Nanobody mutations at the surface of a fungal CPL1-like domain

The target was the Protein CPL1-like domain-containing protein from Agaricomycetidae, or possibly a single domain of it.

Target sequence: MGLTACPITSASGPSGDFECLDTNNELESCGGCASIGQGLDCAAIEGAWNVGCEQGTCAVYTCIAGFRPSRDGKSCIAI

Starting nanobody (VHH), numbered sequentially along the chain: QVQLVETGGGLVQAGGSLRLSCAASGNISSIVTMGWFRQAPGKQRELVAAINRKLKPNYADSVKGRFTISRDNTKGSVYLQMNSLKPEDTAVYYCAAFASVPGEPPEDYWGRGTQVTVSS

Here is the predicted structure of the unmutated complex.
């Protein structure tokens, strides 16, 4: 189990604390530490409801009405 | 497992306001995104608003500017403030949660729904 120490940030900036994340599978910090812009929060993808993190890459399984999945499966495209 | 219970529905005149609440219980740490869907008679269920753990909201165009979603991660609660209500907002409103645990299939959970009726 490969864990990455990711900085924890707050509204006032970096807190100095870290959390251990598996960035290959963590959908809110996929592919790196999203807290410092080195990964993606898959749950923040516009128009997506069901998402996952697959080996460090966001995967979109479903999009809400008014969007369709992109061909690469990484986003929802407005219709 | 996650259980969702909605409260706050009712009858209101056009132009009025309602506030819906949804309390989650069970494995609330597994919840990634919470939201509200609605279904009017004869229509398909549609997303009204969603909010992730980082409190980033997403709204259907038909409610943007009138509805506000908020979430309390500590309580596992989500709220929908509905202002400037119109008769077309009449529907059963469902609380929903998207849950994910590493190594398991993701799952959606649904409340039983609460009726909102907006009279003209």
């Amino acid at each position: 189990m490969g864990l990455t120490a990711c900085p924890i940030t707050s509204a006032s900036g970096p807190s100095g604390d870290f959390e251990c994340l598996d960035t290959n599978n963590e959908l809110e910090s996929c592919g790196g530490c999203a807290s410092i812009g080195q990964g993606l929060d898959c749950a923040a993808i516009e128009g997506a409801w069901n998402v996952g993190c697959e080996q460090g890459t966001c995967a979109v399984y479903t999009c809400i009405a008014g969007f369709r999945p992109s061909r690469d499966g990484k986003s929802c495209i407005a219709i | 497992q996650v259980q969702l219970v909605e409260t706050g529905g009712g009858l209101v005149q056009a132009g009025g306001s309602l506030r819906l609440s949804c309390a989650a219980s069970g494995n609330i740490s597994s919840i990634v995104t919470m939201g509200w869907f609605r279904q009017a008679p004869g229509k398909q269920r549609e997303l009204v608003a969603a909010i992730n753990r980082k409190l980033k909201p997403n709204y259907a165009d038909s409610v943007k500017g009138r509805f506000t979603i908020s979430r309390d991660n500590t309580k596992g609660s989500v709220y929908l403030q509905m202002n400037s209500l119109k008769p077309e907002d009449t529907a059963v409103y469902y609380c929903a949660a998207f849950a994910s645990v590493p190594g398991e299939p993701p799952e959606d959970y649904w409340g039983r729904g609460t009726q909102v009726t907006v009279s003209s």

None of these binders was made or assayed, and all structures and binding effects are predictions.

1. Ala97Glu, in the binder's CDR3, was expected to enhance affinity greatly, and the mutant became the reference, the design on which further mutations were built and judged. The starting nanobody had no reliably modelled binding position, whereas this one docked with Glu97 just grazing target Trp49. So slight a contact does not explain the gain, which may have come indirectly through the shape of the loop.

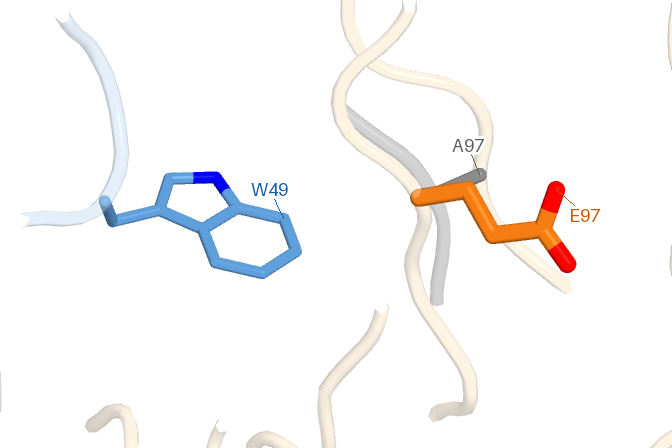
Binder Ala97Glu beside target Trp49, with the old side chain in gray, the new one in orange and the target residue in blue. Here and below, any dashes link polar atoms that lie close in one sampled model; only those that persist from model to model count as bonds in the text.

2. Lys56His + Pro106Gly made predicted binding much weaker, and the reference stood. Lys56 in CDR2 had had no stable partner, while Pro106 in CDR3 had rested against target Leu27. The mutant could not be placed with confidence. Exchanging rigid proline for flexible glycine may have cost both nonpolar contact and loop order, but the two mutations were not separated.

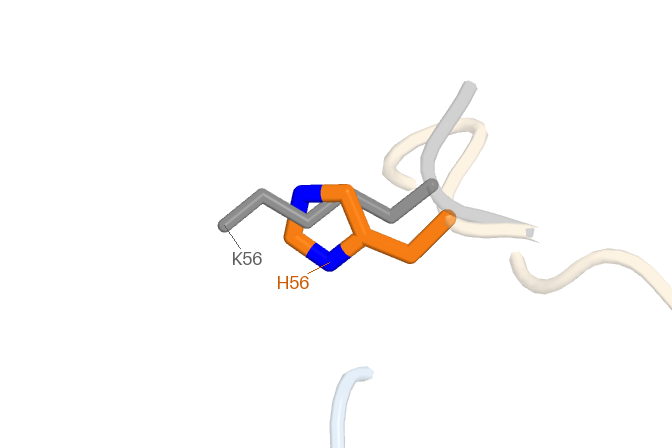
Binder Lys56His, with no target residue near enough to be drawn.

3. Ala96Lys + Phe98Gln was expected to reduce affinity and was dropped. Binder position 96 stayed against target Trp49. Phe98 had covered target Leu27, Trp49, Asn50 and Val51, but Gln98 kept only Trp49 and Asn50. Both lost partners were aliphatic, suggesting that a polar amide suited this patch less than an aromatic ring, although the added lysine and shifts in other contacts may also have mattered.

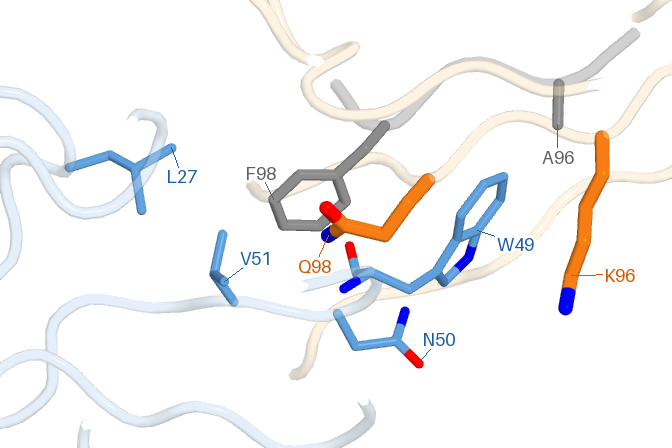
Binder Ala96Lys + Phe98Gln with target Leu27, Trp49, Asn50 and Val51.

4. With Asp108Thr, predicted binding was much weaker, so the reference was retained. Asp108 in CDR3 had hydrogen-bonded to target Trp49 and Asn50, and the mutant gave no dependable complex. A single hydroxyl apparently could not stand in for the carboxylate's two oxygens in this version of the binder.

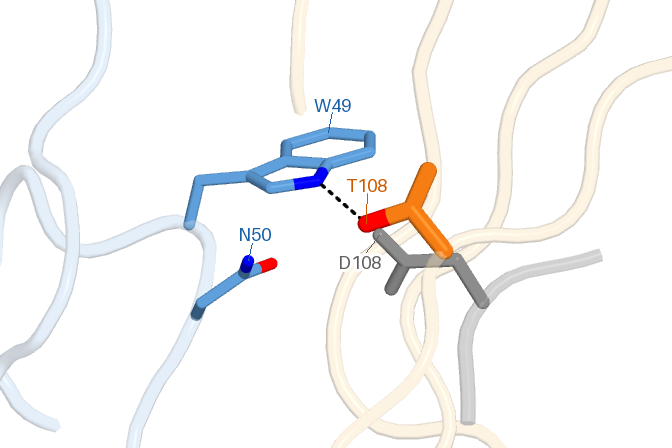
Binder Asp108Thr next to target Trp49 and Asn50.

5. Met34Ala, in CDR1, left predicted binding about the same and was not adopted. Either side chain only brushed target Trp49. Elsewhere, binder Val32 moved from target Leu27 and Glu28 to Ala43, binder Thr33 gained a hydrogen bond to the Trp49 backbone, and binder Leu47 replaced binder Glu46 against target Ala65. These exchanges may have roughly cancelled.

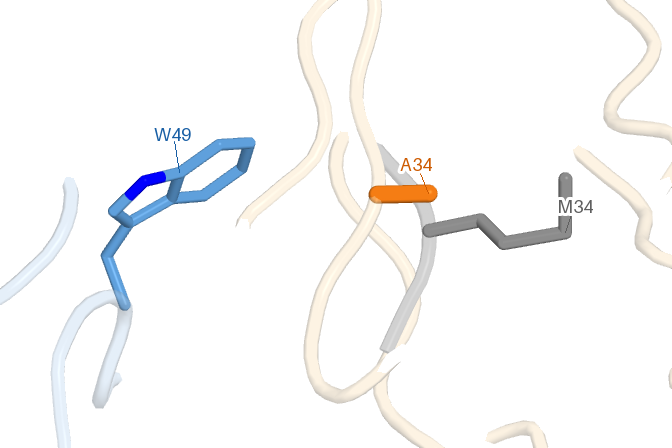
Binder Met34Ala near target Trp49.

6. Ser100Lys was expected to reduce affinity sharply and was discarded. Ser100 in CDR3 had lain at the edge of target Leu27, and with lysine the docking became uncertain. A long, charged side chain may have been hard to accommodate beside that nonpolar residue.

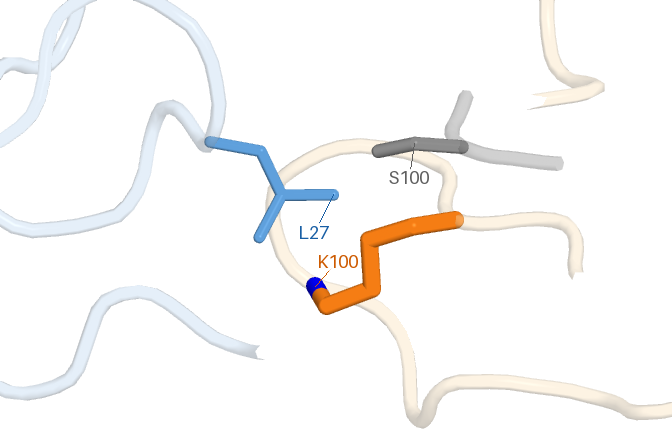
Binder Ser100Lys beside target Leu27.

7. Glu97Tyr gave much weaker predicted binding, and the reference kept its glutamate. Binder Glu97 had made only marginal contact with target Trp49, yet the tyrosine variant had no convincing placement. Direct contacts did not account for this; the bulky ring may have disturbed the base of CDR3.

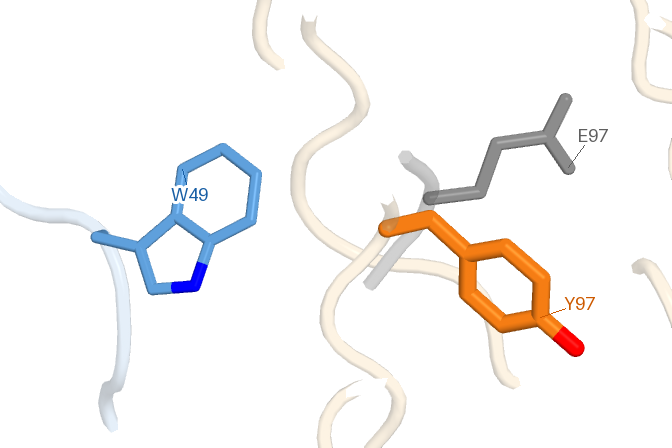
Binder Glu97Tyr near target Trp49.

8. For Thr33Tyr + Tyr59Ser, predicted binding was far weaker, and neither mutation was kept. Thr33 in CDR1 had leaned on target Trp49, while Tyr59 in CDR2 had scarcely reached target Ile64. No reliable complex emerged. Crowding by a large ring at position 33 is plausible, but the loss of Tyr59 could also have contributed.

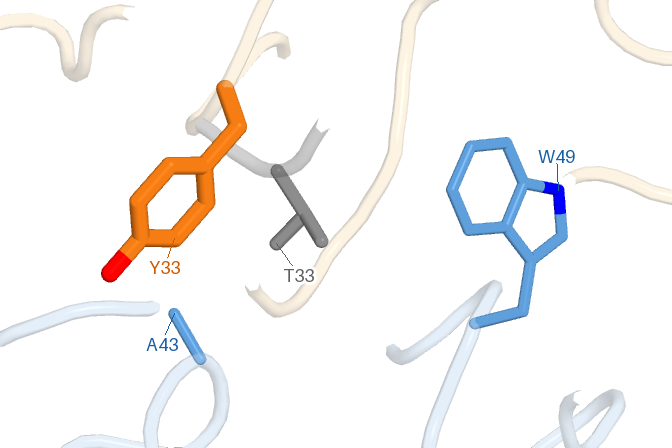
Binder Thr33Tyr with target Ala43 and Trp49.

9. Lys54Asn + Asn58Tyr, both in CDR2, was expected to reduce affinity greatly and was set aside. Binder Lys54 had only skimmed target Asp41, whereas Asn58 had fitted against target Glu46 and Gly47 and hydrogen-bonded to the Gly47 backbone. The mutant lacked a well-defined binding position. Tyrosine may have been too large for this close approach to the main chain, though its effect was not isolated.

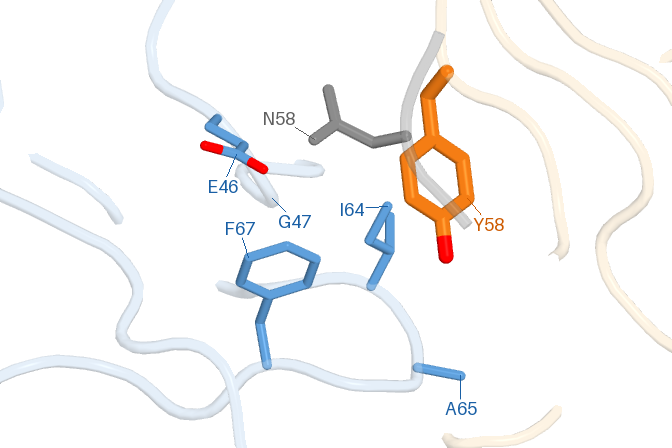
Binder Asn58Tyr with target Glu46, Gly47, Ile64, Ala65 and Phe67.

10. Thr33Leu + Asn58His made predicted binding stronger, and both joined Glu97 in the new reference. Binder Leu33 kept the contact with target Trp49 and also reached Ala43, as a longer nonpolar side chain could. His58 preserved asparagine's contacts with target Glu46 and Gly47, including the backbone hydrogen bond. Binder Asn52 and Lys56 gained hydrogen bonds to the backbones of target Ala43 and Ala44, respectively, in a short helical segment. The contacts pointed toward leucine, but this step alone could not assign the credit.

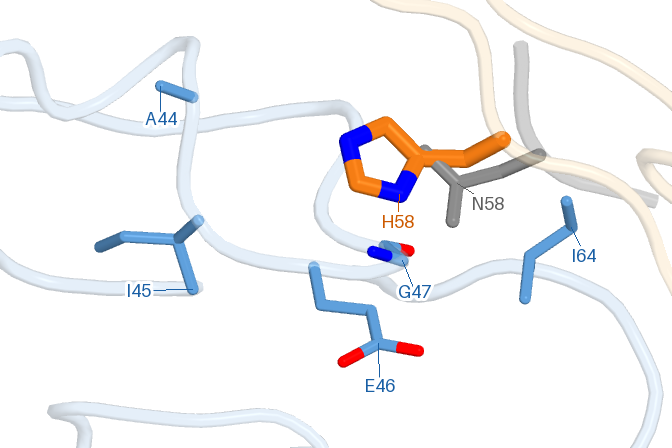
Binder Asn58His with target Ala44, Ile45, Glu46, Gly47 and Ile64.

11. His58Asn + Asp108Thr was expected to enhance affinity, giving a new reference with Leu33, Glu97, Thr108 and the original Asn58. Position 58 held the same contacts. Binder Thr108 gave up aspartate's hydrogen bond to target Asn50, but kept the one to Trp49 and also nestled against that residue, plausibly through its methyl group. At target Leu27, binder Pro106 came into contact as Val32 and Phe98 withdrew. This design differed from the step 4 mutant only by Leu33, so the leucine evidently made Thr108 acceptable in the predictions.

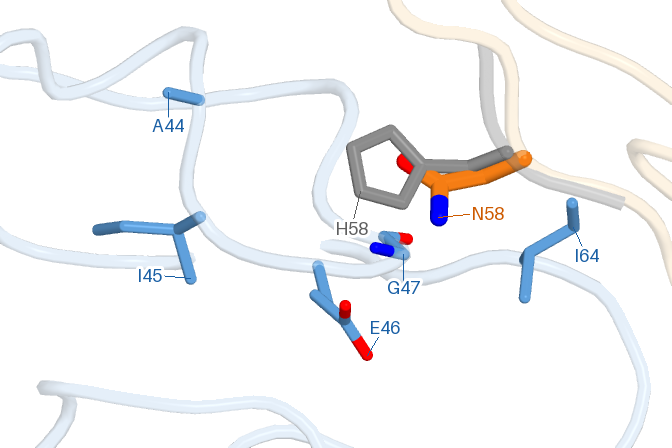
Binder His58Asn with target Ala44, Ile45, Glu46, Gly47 and Ile64.

12. Val32Ile + Met34Ala led to much weaker predicted binding and was not retained. Binder Ile32 added target Leu27 to valine's contact with Glu28, while binder Ser100 lost its hold on Leu27. Position 34 remained on the fringe of target Trp49. The extra methyl group of isoleucine may have displaced CDR3, although such modest changes hardly explained the size of the drop.

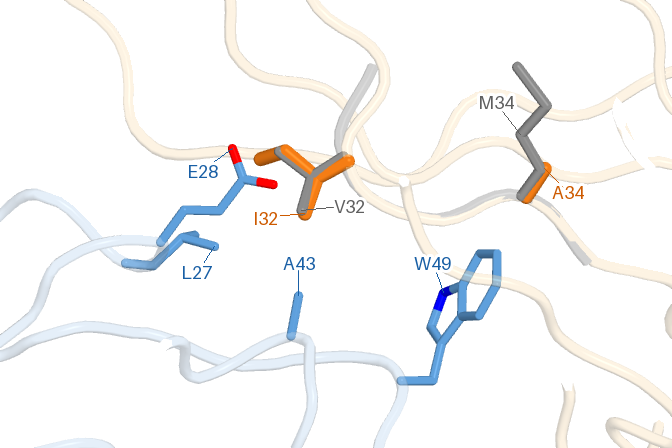
Binder Val32Ile + Met34Ala with target Leu27, Glu28, Ala43 and Trp49.

13. Val32Ile + Lys56His was expected to reduce affinity, leaving the reference in place. Binder Ile32 again reached target Leu27 as Ser100 lost it, and binder Arg53 no longer lay against target Glu28. In the reference, Lys56 formed a salt bridge with target Glu46; His56 found no lasting partner, although binder Asn58 gained a hydrogen bond to that glutamate. Either mutation could have contributed to the decline.

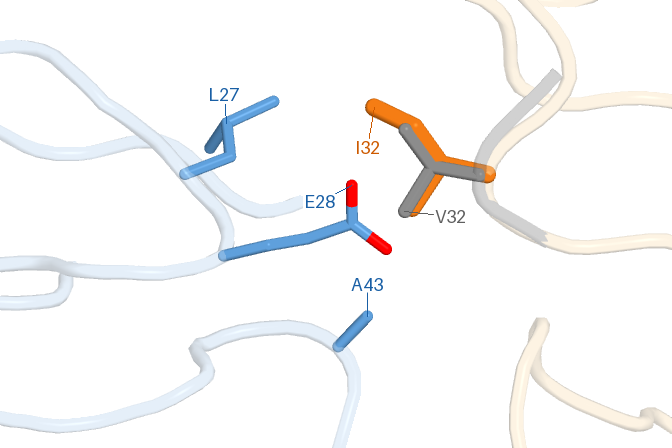
Binder Val32Ile with target Leu27, Glu28 and Ala43.

14. After Met34Ala + Glu97Ala, predicted binding was essentially unchanged, and the reference stayed. Both binder positions touched target Trp49 only lightly before and after, and Ser100 lost contact with target Leu27. Glu97, so influential in step 1, was thus dispensable in this combination, perhaps because Leu33 and Thr108 now helped to position the binder.

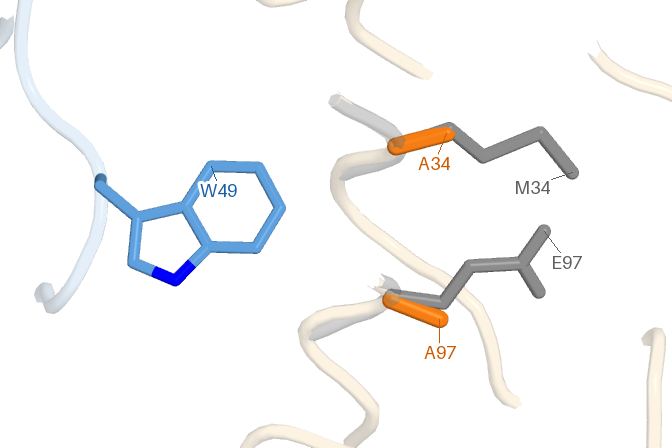
Binder Met34Ala + Glu97Ala near target Trp49.

15. Met34Ala alone was expected to reduce affinity greatly and was rejected. Its faint contact with target Trp49 persisted, but binder Val32 left target Glu28, and binder Leu33 and Asn52 lost their packing and hydrogen bond, respectively, to target Ala43. New interactions, including a salt bridge from binder Lys54 to target Asp41, did not compensate. Methionine may have supported its neighbors here, but steps 5 and 14 showed that any such role depended on the surrounding sequence.

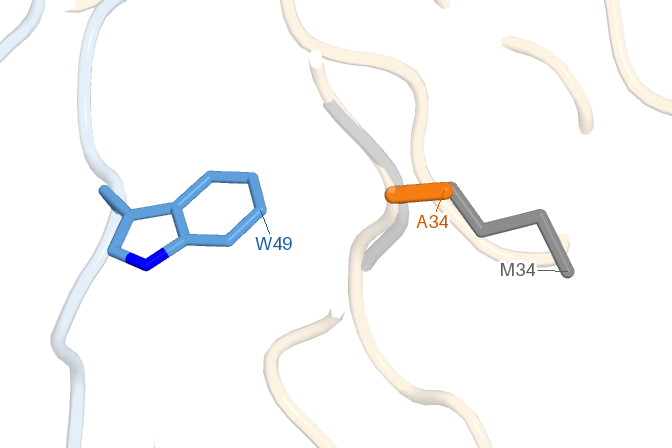
Binder Met34Ala beside target Trp49.

16. With Met34Thr + Thr108Phe, predicted binding was far weaker, and the pair was dropped. Binder Thr108 had offered target Trp49 both a hydrogen bond and close packing, while Met34 had hardly touched it. The mutant could not be docked reliably. Phenylalanine is much larger than threonine and lacks its hydroxyl, a plausible cause, though the change at position 34 may have shared responsibility.

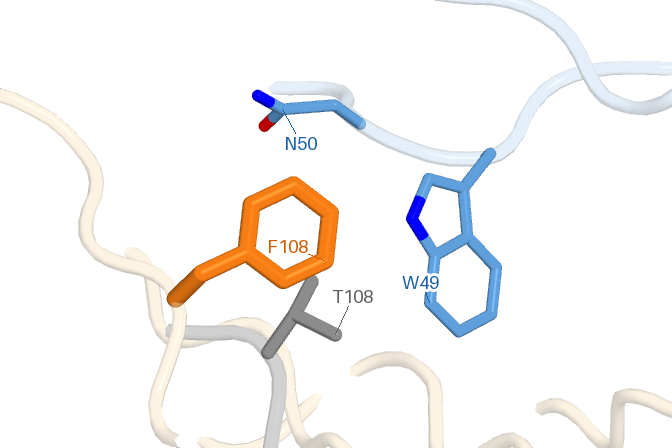
Binder Thr108Phe with target Trp49 and Asn50.

17. Lys56His + Glu97Ala had no appreciable effect on predicted affinity and was not carried forward. Binder His56 replaced lysine's salt bridge to target Glu46 with a hydrogen bond and close contact, and binder Asn58 also hydrogen-bonded to that glutamate. Together these may have made up for the lost charge pair. Ala97, like Glu97, only grazed target Trp49.

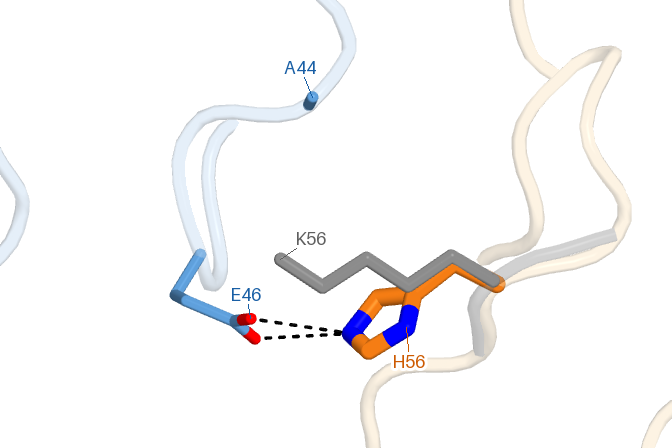
Binder Lys56His with target Ala44 and Glu46.

18. Val32Ile + Ser100Ala produced weaker predicted binding, so the reference held. Binder Ile32 touched target Leu27 as well as Glu28, but Ala100 lost serine's contact with Leu27, and binder Arg53 lost its packing against Glu28. All three Val32Ile variants had now fared worse, suggesting crowding at this edge, although the mutation was never tried alone.

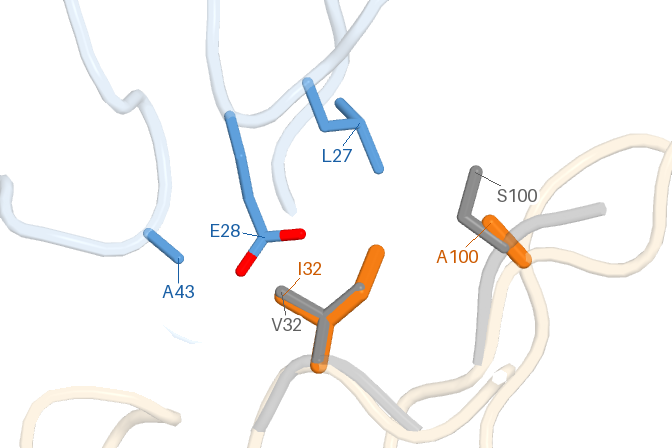
Binder Val32Ile + Ser100Ala with target Leu27, Glu28 and Ala43.

19. Met34Ala + Lys56His left predicted binding about level with the reference and was not adopted. Binder position 34 still only brushed target Trp49, and His56 lost lysine's salt bridge to target Glu46 without finding a steady replacement. That bridge therefore seemed nonessential. The contacts did not explain why Met34Ala was tolerated here but not in step 15.

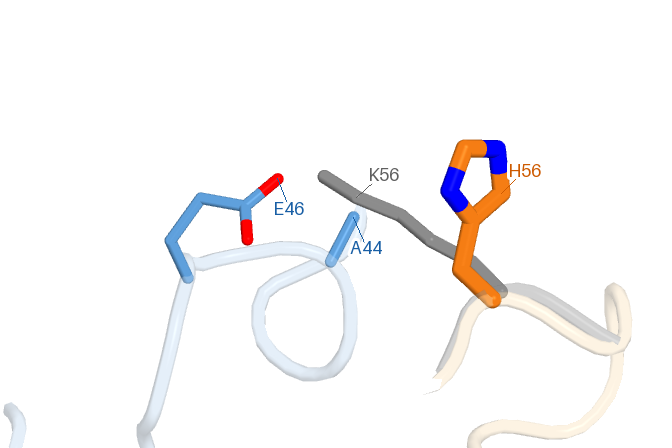
Binder Lys56His near target Ala44 and Glu46.

The best design overall was the reference from step 11, Thr33Leu + Ala97Glu + Asp108Thr relative to the start. Its predicted binding was much stronger than that of the starting nanobody, and its interface was modelled with moderate confidence.

Final sequence: QVQLVETGGGLVQAGGSLRLSCAASGNISSIVLMGWFRQAPGKQRELVAAINRKLKPNYADSVKGRFTISRDNTKGSVYLQMNSLKPEDTAVYYCAEFASVPGEPPETYWGRGTQVTVSS

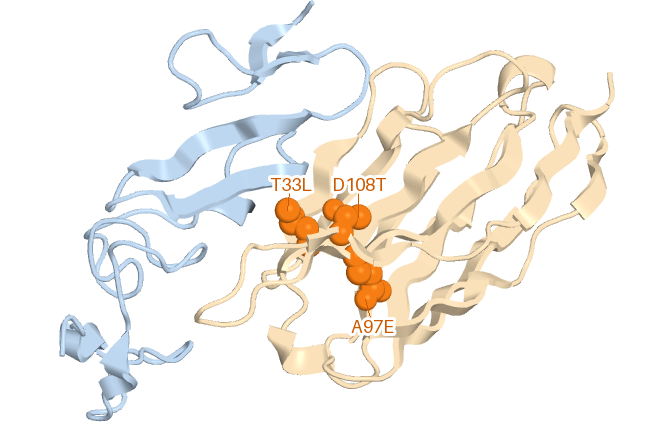
The whole final complex, with the target in pale blue, the binder in pale orange and the side chains that differ from the start as orange spheres.

The predictions favored a binder that surrounded target Trp49 with mostly nonpolar side chains: Leu33, Ala50, Ala96 and Phe98, together with framework Phe37 and Leu47. Leucine at position 33 spanned target Trp49 and Ala43. Position 108 suited a small hydrogen-bonding residue, with threonine favored only alongside Leu33. Glutamate at 97 was decisive early despite little direct contact, but could later revert to alanine in double mutants.

Around this center, the favored design hydrogen-bonded to the target backbone, with binder Asn52, Asn58 and Leu47 engaging target Ala43, Gly47 and Ala65, respectively. Histidine at 58 made the same contacts as asparagine. Binder Arg53 and Lys56 supplied positive charges to target Glu28 and Glu46, although Lys56 could sometimes be replaced. Compact Val32, Ser100 and Pro106 covered the target's Leu27 and Glu28 edge.

The predictions argued against tyrosine at binder position 97 and lysine at 100. Less certainly, because they came in pairs, they also disfavored tyrosine at 33 or 58, phenylalanine at 108, isoleucine at 32, glycine at 106 and polar replacements at 96 and 98. Met34 was best left alone, since replacing it never improved predicted binding and sometimes weakened it greatly.